# Mutating a nanobody against a CMP/dCMP-type deaminase domain

The target is a CMP/dCMP-type deaminase domain-containing protein, possibly just one domain of it. The binding site spans helices and their neighbouring loops.

Target sequence: MKISKLVGILNDMPRKNKSSVSRKHYTIIACALDKRGRVLAMRTNDYNCSHPLQKYYAEKVGRPEAIFLHAEVATLIAARKEVYKLLIARVDMQGNPLPAKPCSICEKAIAAFGVKEIEYTQ

Starting nanobody (VHH): QLQLVESGGGLVQPGGSLRLSCEASGFDLDDYSMAWYRQAPGKQRELVAFIHNEELKIYADSVKGRFTISRDNAKNTVYLQMNSLRPEDTAIYYCAKWDDYDFSSGPDYWGKGTPVTVSS

A model of the two together, with the target as the first chain:
Amino acid sequence: MKISKLVGILNDMPRKNKSSVSRKHYTIIACALDKRGRVLAMRTNDYNCSHPLQKYYAEKVGRPEAIFLHAEVATLIAARKEVYKLLIARVDMQGNPLPAKPCSICEKAIAAFGVKEIEYTQ
Amino acid sequence: QLQLVESGGGLVQPGGSLRLSCEASGFDLDDYSMAWYRQAPGKQRELVAFIHNEELKIYADSVKGRFTISRDNAKNTVYLQMNSLRPEDTAIYYCAKWDDYDFSSGPDYWGKGTPVTVSS
Repeated sequence: MKISKLVGILNDMPRKNKSSVSRKHYTIIACALDKRGRVLAMRTNDYNCSHPLQKYYAEKVGRPEAIFLHAEVATLIAARKEVYKLLIARVDMQGNPLPAKPCSICEKAIAAFGVKEIEYTQ
Repeated sequence: QLQLVESGGGLVQPGGSLRLSCEASGFDLDDYSMAWYRQAPGKQRELVAFIHNEELKIYADSVKGRFTISRDNAKNTVYLQMNSLRPEDTAIYYCAKWDDYDFSSGPDYWGKGTPVTVSS
């Protein structure tokens, strides 16, 4: 999996009926890879879903209100195996790459999960 | 059929200890995050302890240093060791399972609970 392919996957995600139609709900996707480059998990950010680990890392960085799942945290949880590399892609409304450097919450989680490499859209 | 069965609850004096057990059937415990929740009379259910793996456990502030979550994969059982018990720990304790991929409704399965009463 390469970052350019991940951007393509994010751009191809369908809109959901009756949900918010803003592409902001799917502007960030993360992909966890093992040491051999195989995909362990792939998740987008979710403004309707909370998780104990998201809340935990948000509290650790002084942002206790930031309880909704970020793509990076959701992907690390779903991997269930050692994550070697994390890819993070963000796009604008036209599907063009935007900077996707992990926020302080996600940086705390990435370090705690022992991730060796990160790559994100610039 | 998925099943979570809690045991080990009871009546204990303040300062005492209990170990709760949650035996899982119908799935491999090691494949999922597990949690203990508690609900005291007239209060909302709250997270007590959460285990993603042996290297990543989280606790409610009120129980840090007193409670320890662990699992035994050979017995397919998650534990809550509760030390230095206080009257405010009195509650029904529930074992809960989290899905790997679908977090939208919180835990996807709950045990029936085991009551713990801490009183002199």

On the target, the helices contribute Pro52, Leu53, Tyr56, Ala74, Ile77 and Phe113, the loops add Asn48 to His51, Leu69 and Arg80, and a strand supplies Arg43. Numbering runs sequentially along each chain, without an antibody scheme. All structures and binding effects here are computed rather than measured, and may be mistaken. Each candidate is built on the best design so far, the template.

## Trp98Ser

The binder with Trp98Ser in CDR3 is a weaker predicted hit than the template. Its tryptophan rests against target His51 and Pro52, a surface serine is probably too small to cover. The candidate cannot be placed reliably on the target, so that explanation is an inference.

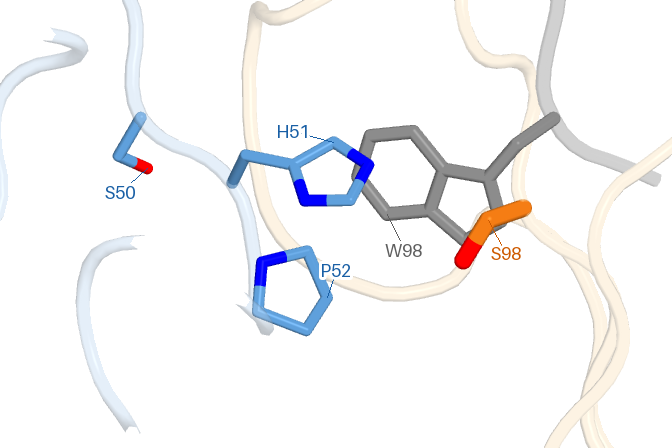
Trp98Ser, with the old side chain in gray, the new one in orange and target Ser50, His51 and Pro52 in blue. Only one of the repeated predictions is pictured each time, with dashes for its possible hydrogen bonds; the text counts only contacts that most of the models share.

## Asp31Trp, Tyr32Glu and Ile58Arg

All told, the Asp31Trp, Tyr32Glu and Ile58Arg variant is expected to bind more weakly. In the template's CDR1, Asp31 grazes target Arg80 and Tyr32 makes a backbone hydrogen bond to it, while Ile58 in CDR2 lies against target Pro52, Leu53 and Tyr56. Arginine may suit that nonpolar patch poorly, but the new geometry is uncertain and the mutations cannot be separated.

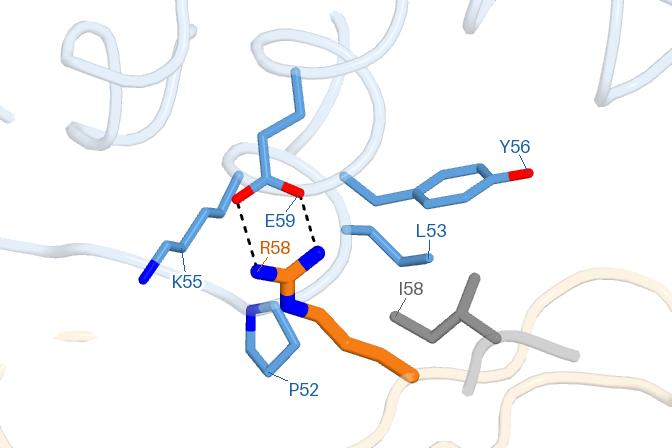
Ile58Arg beside target Pro52, Leu53 and Tyr56.

## Leu56Phe

With Leu56Phe in CDR2, predicted affinity goes down. The binder's leucine sits against target Leu53 and Phe113. Phenylalanine is also hydrophobic, so I suspect its bulk or shape, though there is no dependable model of the new contacts.

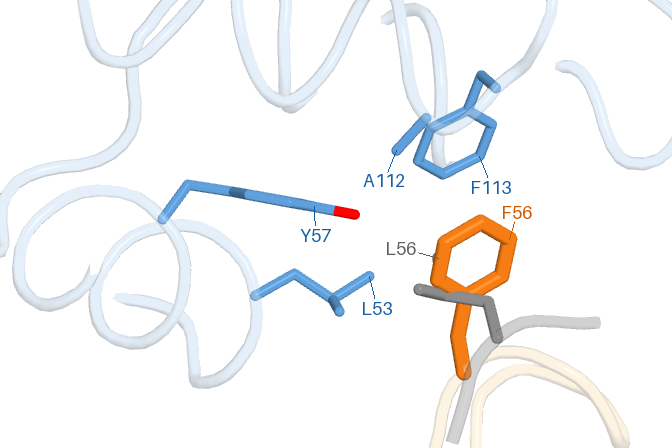
Leu56Phe with target Leu53, Tyr57, Ala112 and Phe113.

## Asp100Tyr, Tyr101Leu and Phe103Leu

Together, Asp100Tyr, Tyr101Leu and Phe103Leu weaken the computed affinity. In the template's CDR3, Asp100 forms a salt bridge with target Arg80, Tyr101 meets target Arg43 and Ala78, and Phe103 nestles among target Cys49, His51, Leu69, Ala74 and Ile77. Losing the charge or either ring could be costly, and the poorly defined complex does not say which.

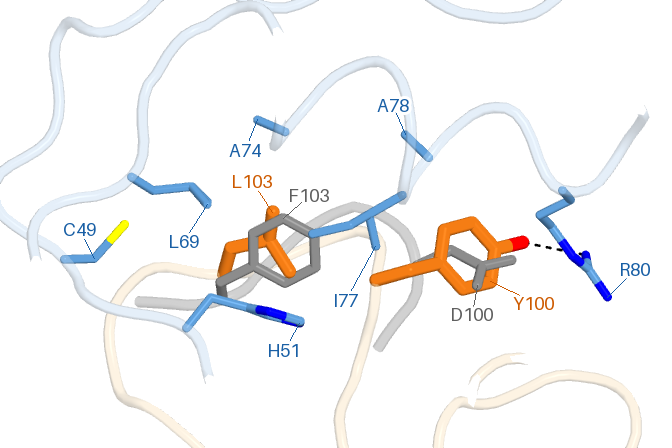
Phe103Leu and Asp100Tyr near target His51, Leu69, Ile77 and Arg80.

## Trp98Ile

Trp98Ile makes the nanobody a worse binder in the prediction. Where the isoleucine would sit is unclear. Since serine also lost ground here, target His51 and Pro52 seem to prefer a broad aromatic face to hydrophobicity alone.

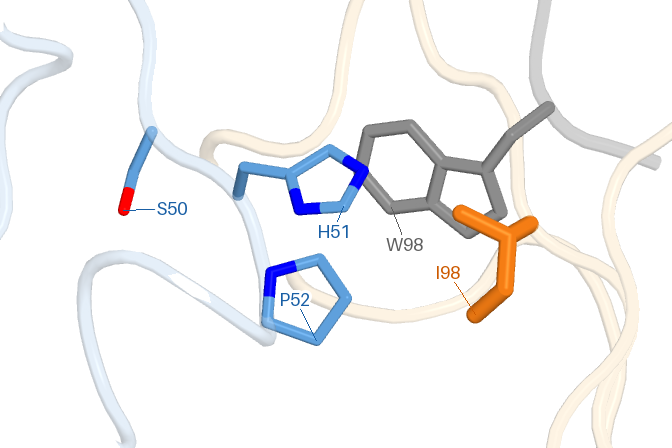
Trp98Ile next to target Ser50, His51 and Pro52.

## Leu56Val

The Leu56Val variant is predicted to perform better than the template. Valine keeps leucine's contacts with target Leu53 and Phe113, while binder His52 stops touching target Leu53. The contacts alone do not explain the gain, although the phenylalanine result also suggests that a compact side chain fits best. Leu56Val is carried forward in the new template.

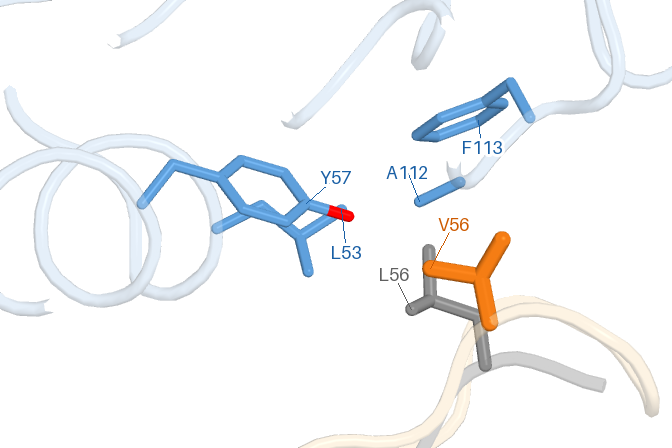
Leu56Val with target Leu53, Tyr57, Ala112 and Phe113.

## Tyr32Asp

The binder with Tyr32Asp is a far weaker predicted hit than the template. Its Tyr32 now only brushes target Arg80, so direct contact hardly accounts for the drop, and the aspartate cannot be located with confidence. An acid near arginine looks attractive, but perhaps the ring supports the shape of CDR1.

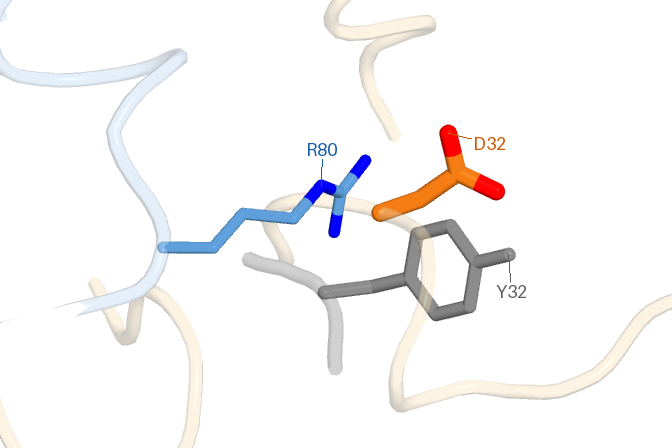
Tyr32Asp beside target Arg80.

## Tyr32Ala, Phe50Ile and Phe103Tyr

Overall, the Tyr32Ala, Phe50Ile and Phe103Tyr variant is modelled as binding much more weakly. Besides losing Tyr32, it gives up the CDR2 ring that covers target His51, Pro52 and Leu53, and adds a hydroxyl where Phe103 faces target Leu69, Ala74 and Ile77. Any of these could hurt, and no clear binding mode emerges.

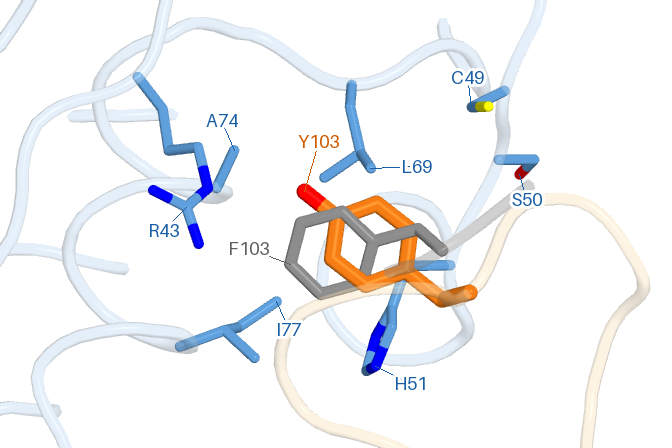
Phe103Tyr among target His51, Leu69, Ala74 and Ile77.

## Asp31Ala, Tyr32Leu and Tyr101Leu

With Asp31Ala, Tyr32Leu and Tyr101Leu, predicted affinity falls sharply. In this template, Asp31 has a backbone hydrogen bond with target Arg80, and Tyr101 has one with target Arg43 while leaning on target Ala78. Backbone bonds can survive substitution, so altered loop shape or packing may be responsible, but the new complex is too uncertain to tell.

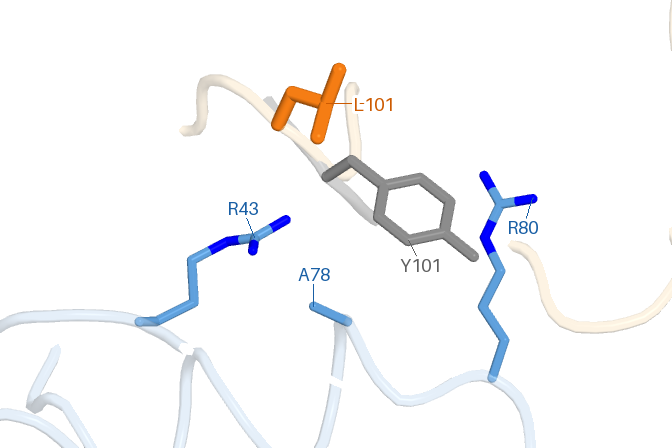
Tyr101Leu with target Arg43, Ala78 and Arg80.

## Val56Ile, Ile58Arg and Phe103Trp

Combining Val56Ile, Ile58Arg and Phe103Trp greatly weakens the expected affinity. Each enlarges a side chain already seated on largely nonpolar target surface, and Arg58 again brings charge toward target Pro52, Leu53 and Tyr56. Crowding or buried charge is plausible, with no trustworthy structure to decide between them.

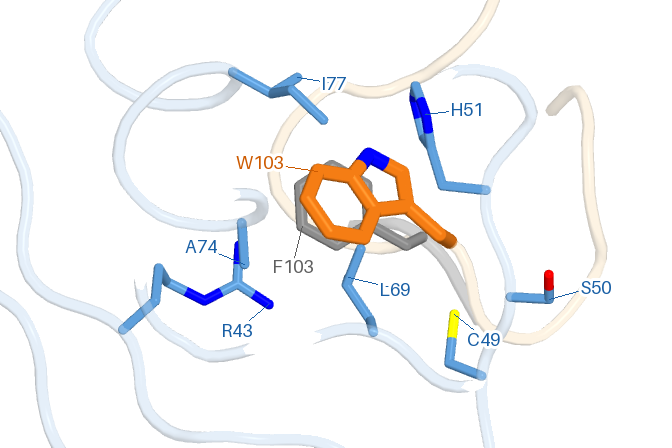
Phe103Trp among target His51, Leu69, Ala74 and Ile77.

## Asp30Gln, His52Trp and Val56Phe

Asp30Gln, His52Trp and Val56Phe make predicted binding far worse. The template holds target Arg80 through hydrogen bonds from Asp30 in CDR1 and His52 in CDR2, which also touches target Ile77 and Phe113. The candidate's placement is unresolved, but larger rings at binder positions 52 and 56 may compete for room around that phenylalanine.

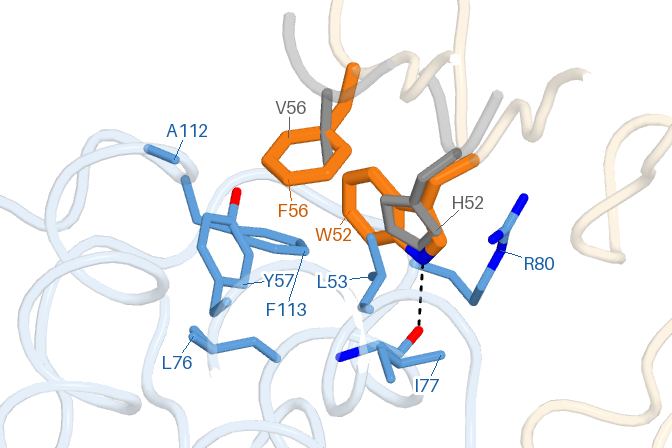
His52Trp and Val56Phe near target Leu53, Ile77, Arg80 and Phe113.

## Asn53Thr, Glu54Leu and Trp98Tyr

The Asn53Thr, Glu54Leu and Trp98Tyr variant is computed to perform better than the template. In CDR2, neither Asn53 nor Glu54 had a persistent target contact. Now Thr53 skims target Arg80, and Leu54 lies against target Arg80, Lys81 and Phe113. Tyr98 keeps a ring on target Pro52 but gives up target His51.

Elsewhere, binder His52 trades its backbone hydrogen bond with target Arg80 for a bond to the backbone of target Ile77, and Val56 reaches target Ala112. Binder Asp30 loses its bond to Arg80, and framework Leu47 leaves Pro52.

Leu54 is a tempting explanation, since leucine suits both an aromatic ring and the aliphatic stems of arginine and lysine, but no variant isolates it. All three mutations pass into the template.

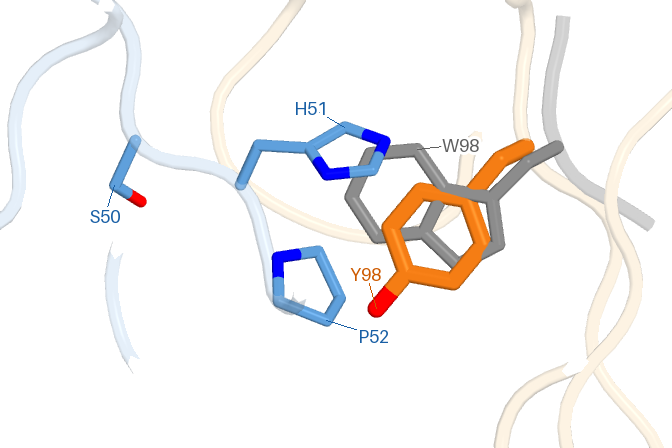
Trp98Tyr next to target Ser50, His51 and Pro52.

## Ser105Asp

The binder with Ser105Asp in CDR3 is predicted to be about comparable to the template. Serine hydrogen-bonds to the backbone of target Asn48 and Ser50, whereas aspartate bonds to the backbone and side chain of Ser50. The exchange appears roughly even, and the template keeps Ser105.

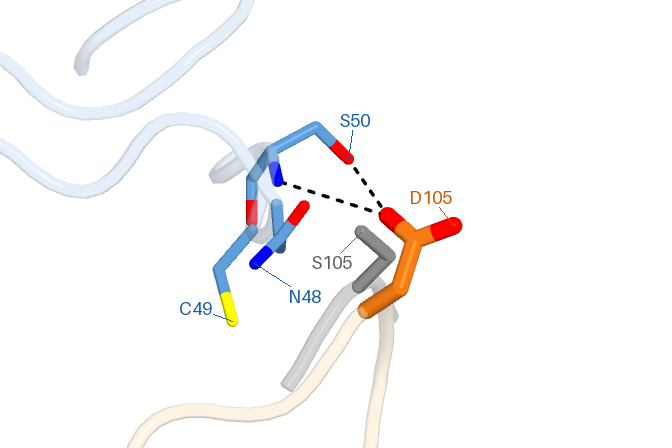
Ser105Asp beside target Asn48, Cys49 and Ser50.

## His52Phe, Tyr98Ser and Phe103Val

All told, the His52Phe, Tyr98Ser and Phe103Val variant is expected to bind far more weakly. Phenylalanine cannot reproduce histidine's hydrogen bond to target Ile77, serine removes the ring from target Pro52, and valine probably underfills the patch around target Leu69 and Ala74. With no reliable complex, all three remain suspects.

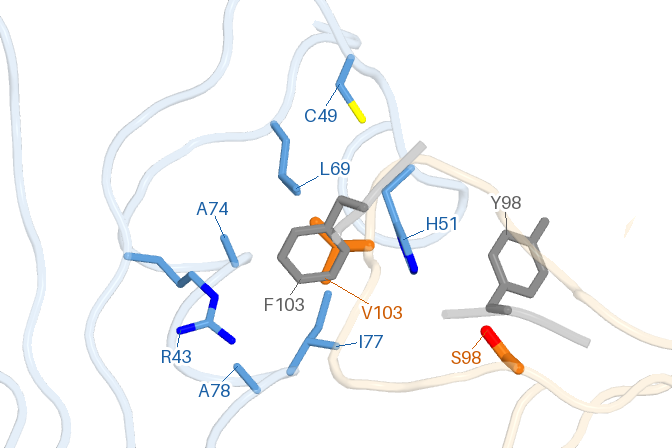
Phe103Val and Tyr98Ser near target His51, Leu69, Ala74 and Ile77.

## Phe50Val, Tyr59Asp and Asp100Leu

With Phe50Val, Tyr59Asp and Asp100Leu, computed affinity drops steeply. In the template, Phe50 covers target His51, Pro52 and Leu53, Tyr59 in CDR2 just reaches target Tyr56, and Asp100 now rests on target Ile77. Leucine might seem a good partner for Ile77, but any benefit could be swamped by the lost rings. The candidate has no well-defined arrangement on the target, and the template stays.

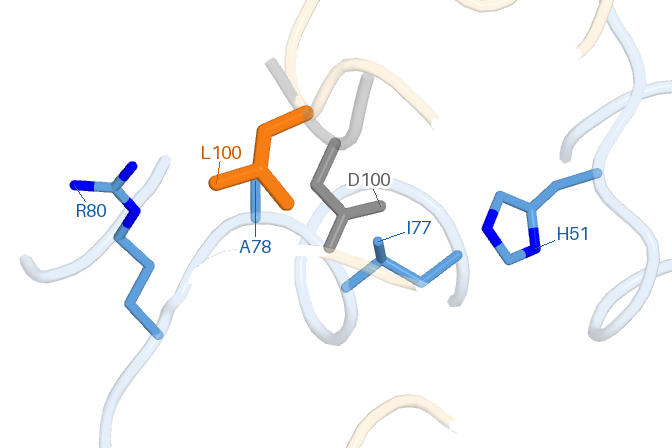
Asp100Leu with target His51, Ile77, Ala78 and Arg80.

## The resulting design

The best design carries Asn53Thr, Glu54Leu, Leu56Val and Trp98Tyr. It is predicted to bind far better than the starting nanobody, with moderate confidence in its modelled interface.

Final sequence: QLQLVESGGGLVQPGGSLRLSCEASGFDLDDYSMAWYRQAPGKQRELVAFIHTLEVKIYADSVKGRFTISRDNAKNTVYLQMNSLRPEDTAIYYCAKYDDYDFSSGPDYWGKGTPVTVSS

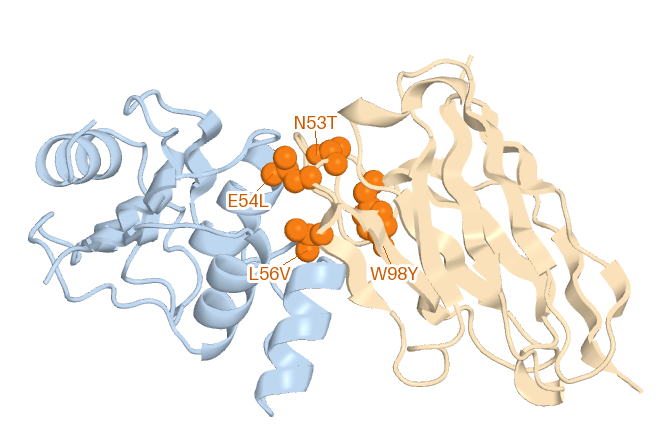
The final complex, with the target in pale blue, the binder in pale orange and the side chains that differ from the start as orange spheres.

## What this target wants from a binder

The predictions favor an aromatic core: binder Phe50 over target His51, Pro52 and Leu53, a ring at binder position 98 on Pro52, and binder Phe103 among target Cys49, His51, Leu69, Ala74 and Ile77. Beside it they favor aliphatic CDR2 side chains, with Leu54 and a compact Val56 around target Phe113, and Ile58 against target Pro52, Leu53 and Tyr56.

Polar contacts complete the modelled interface. Binder His52 bonds to the target backbone at Ile77, and Ser105 does so at Asn48 and Ser50, though aspartate serves about as well at 105. Binder Tyr101 makes a backbone hydrogen bond to target Arg43, and framework Asp61 pairs with target Lys60.

Single mutations argue against serine or isoleucine at binder position 98, phenylalanine at 56 and aspartate at 32, despite Tyr32's marginal contact. Less directly, the combined mutations suggest avoiding arginine at 58, smaller side chains at 50, and replacement of His52 or Phe103.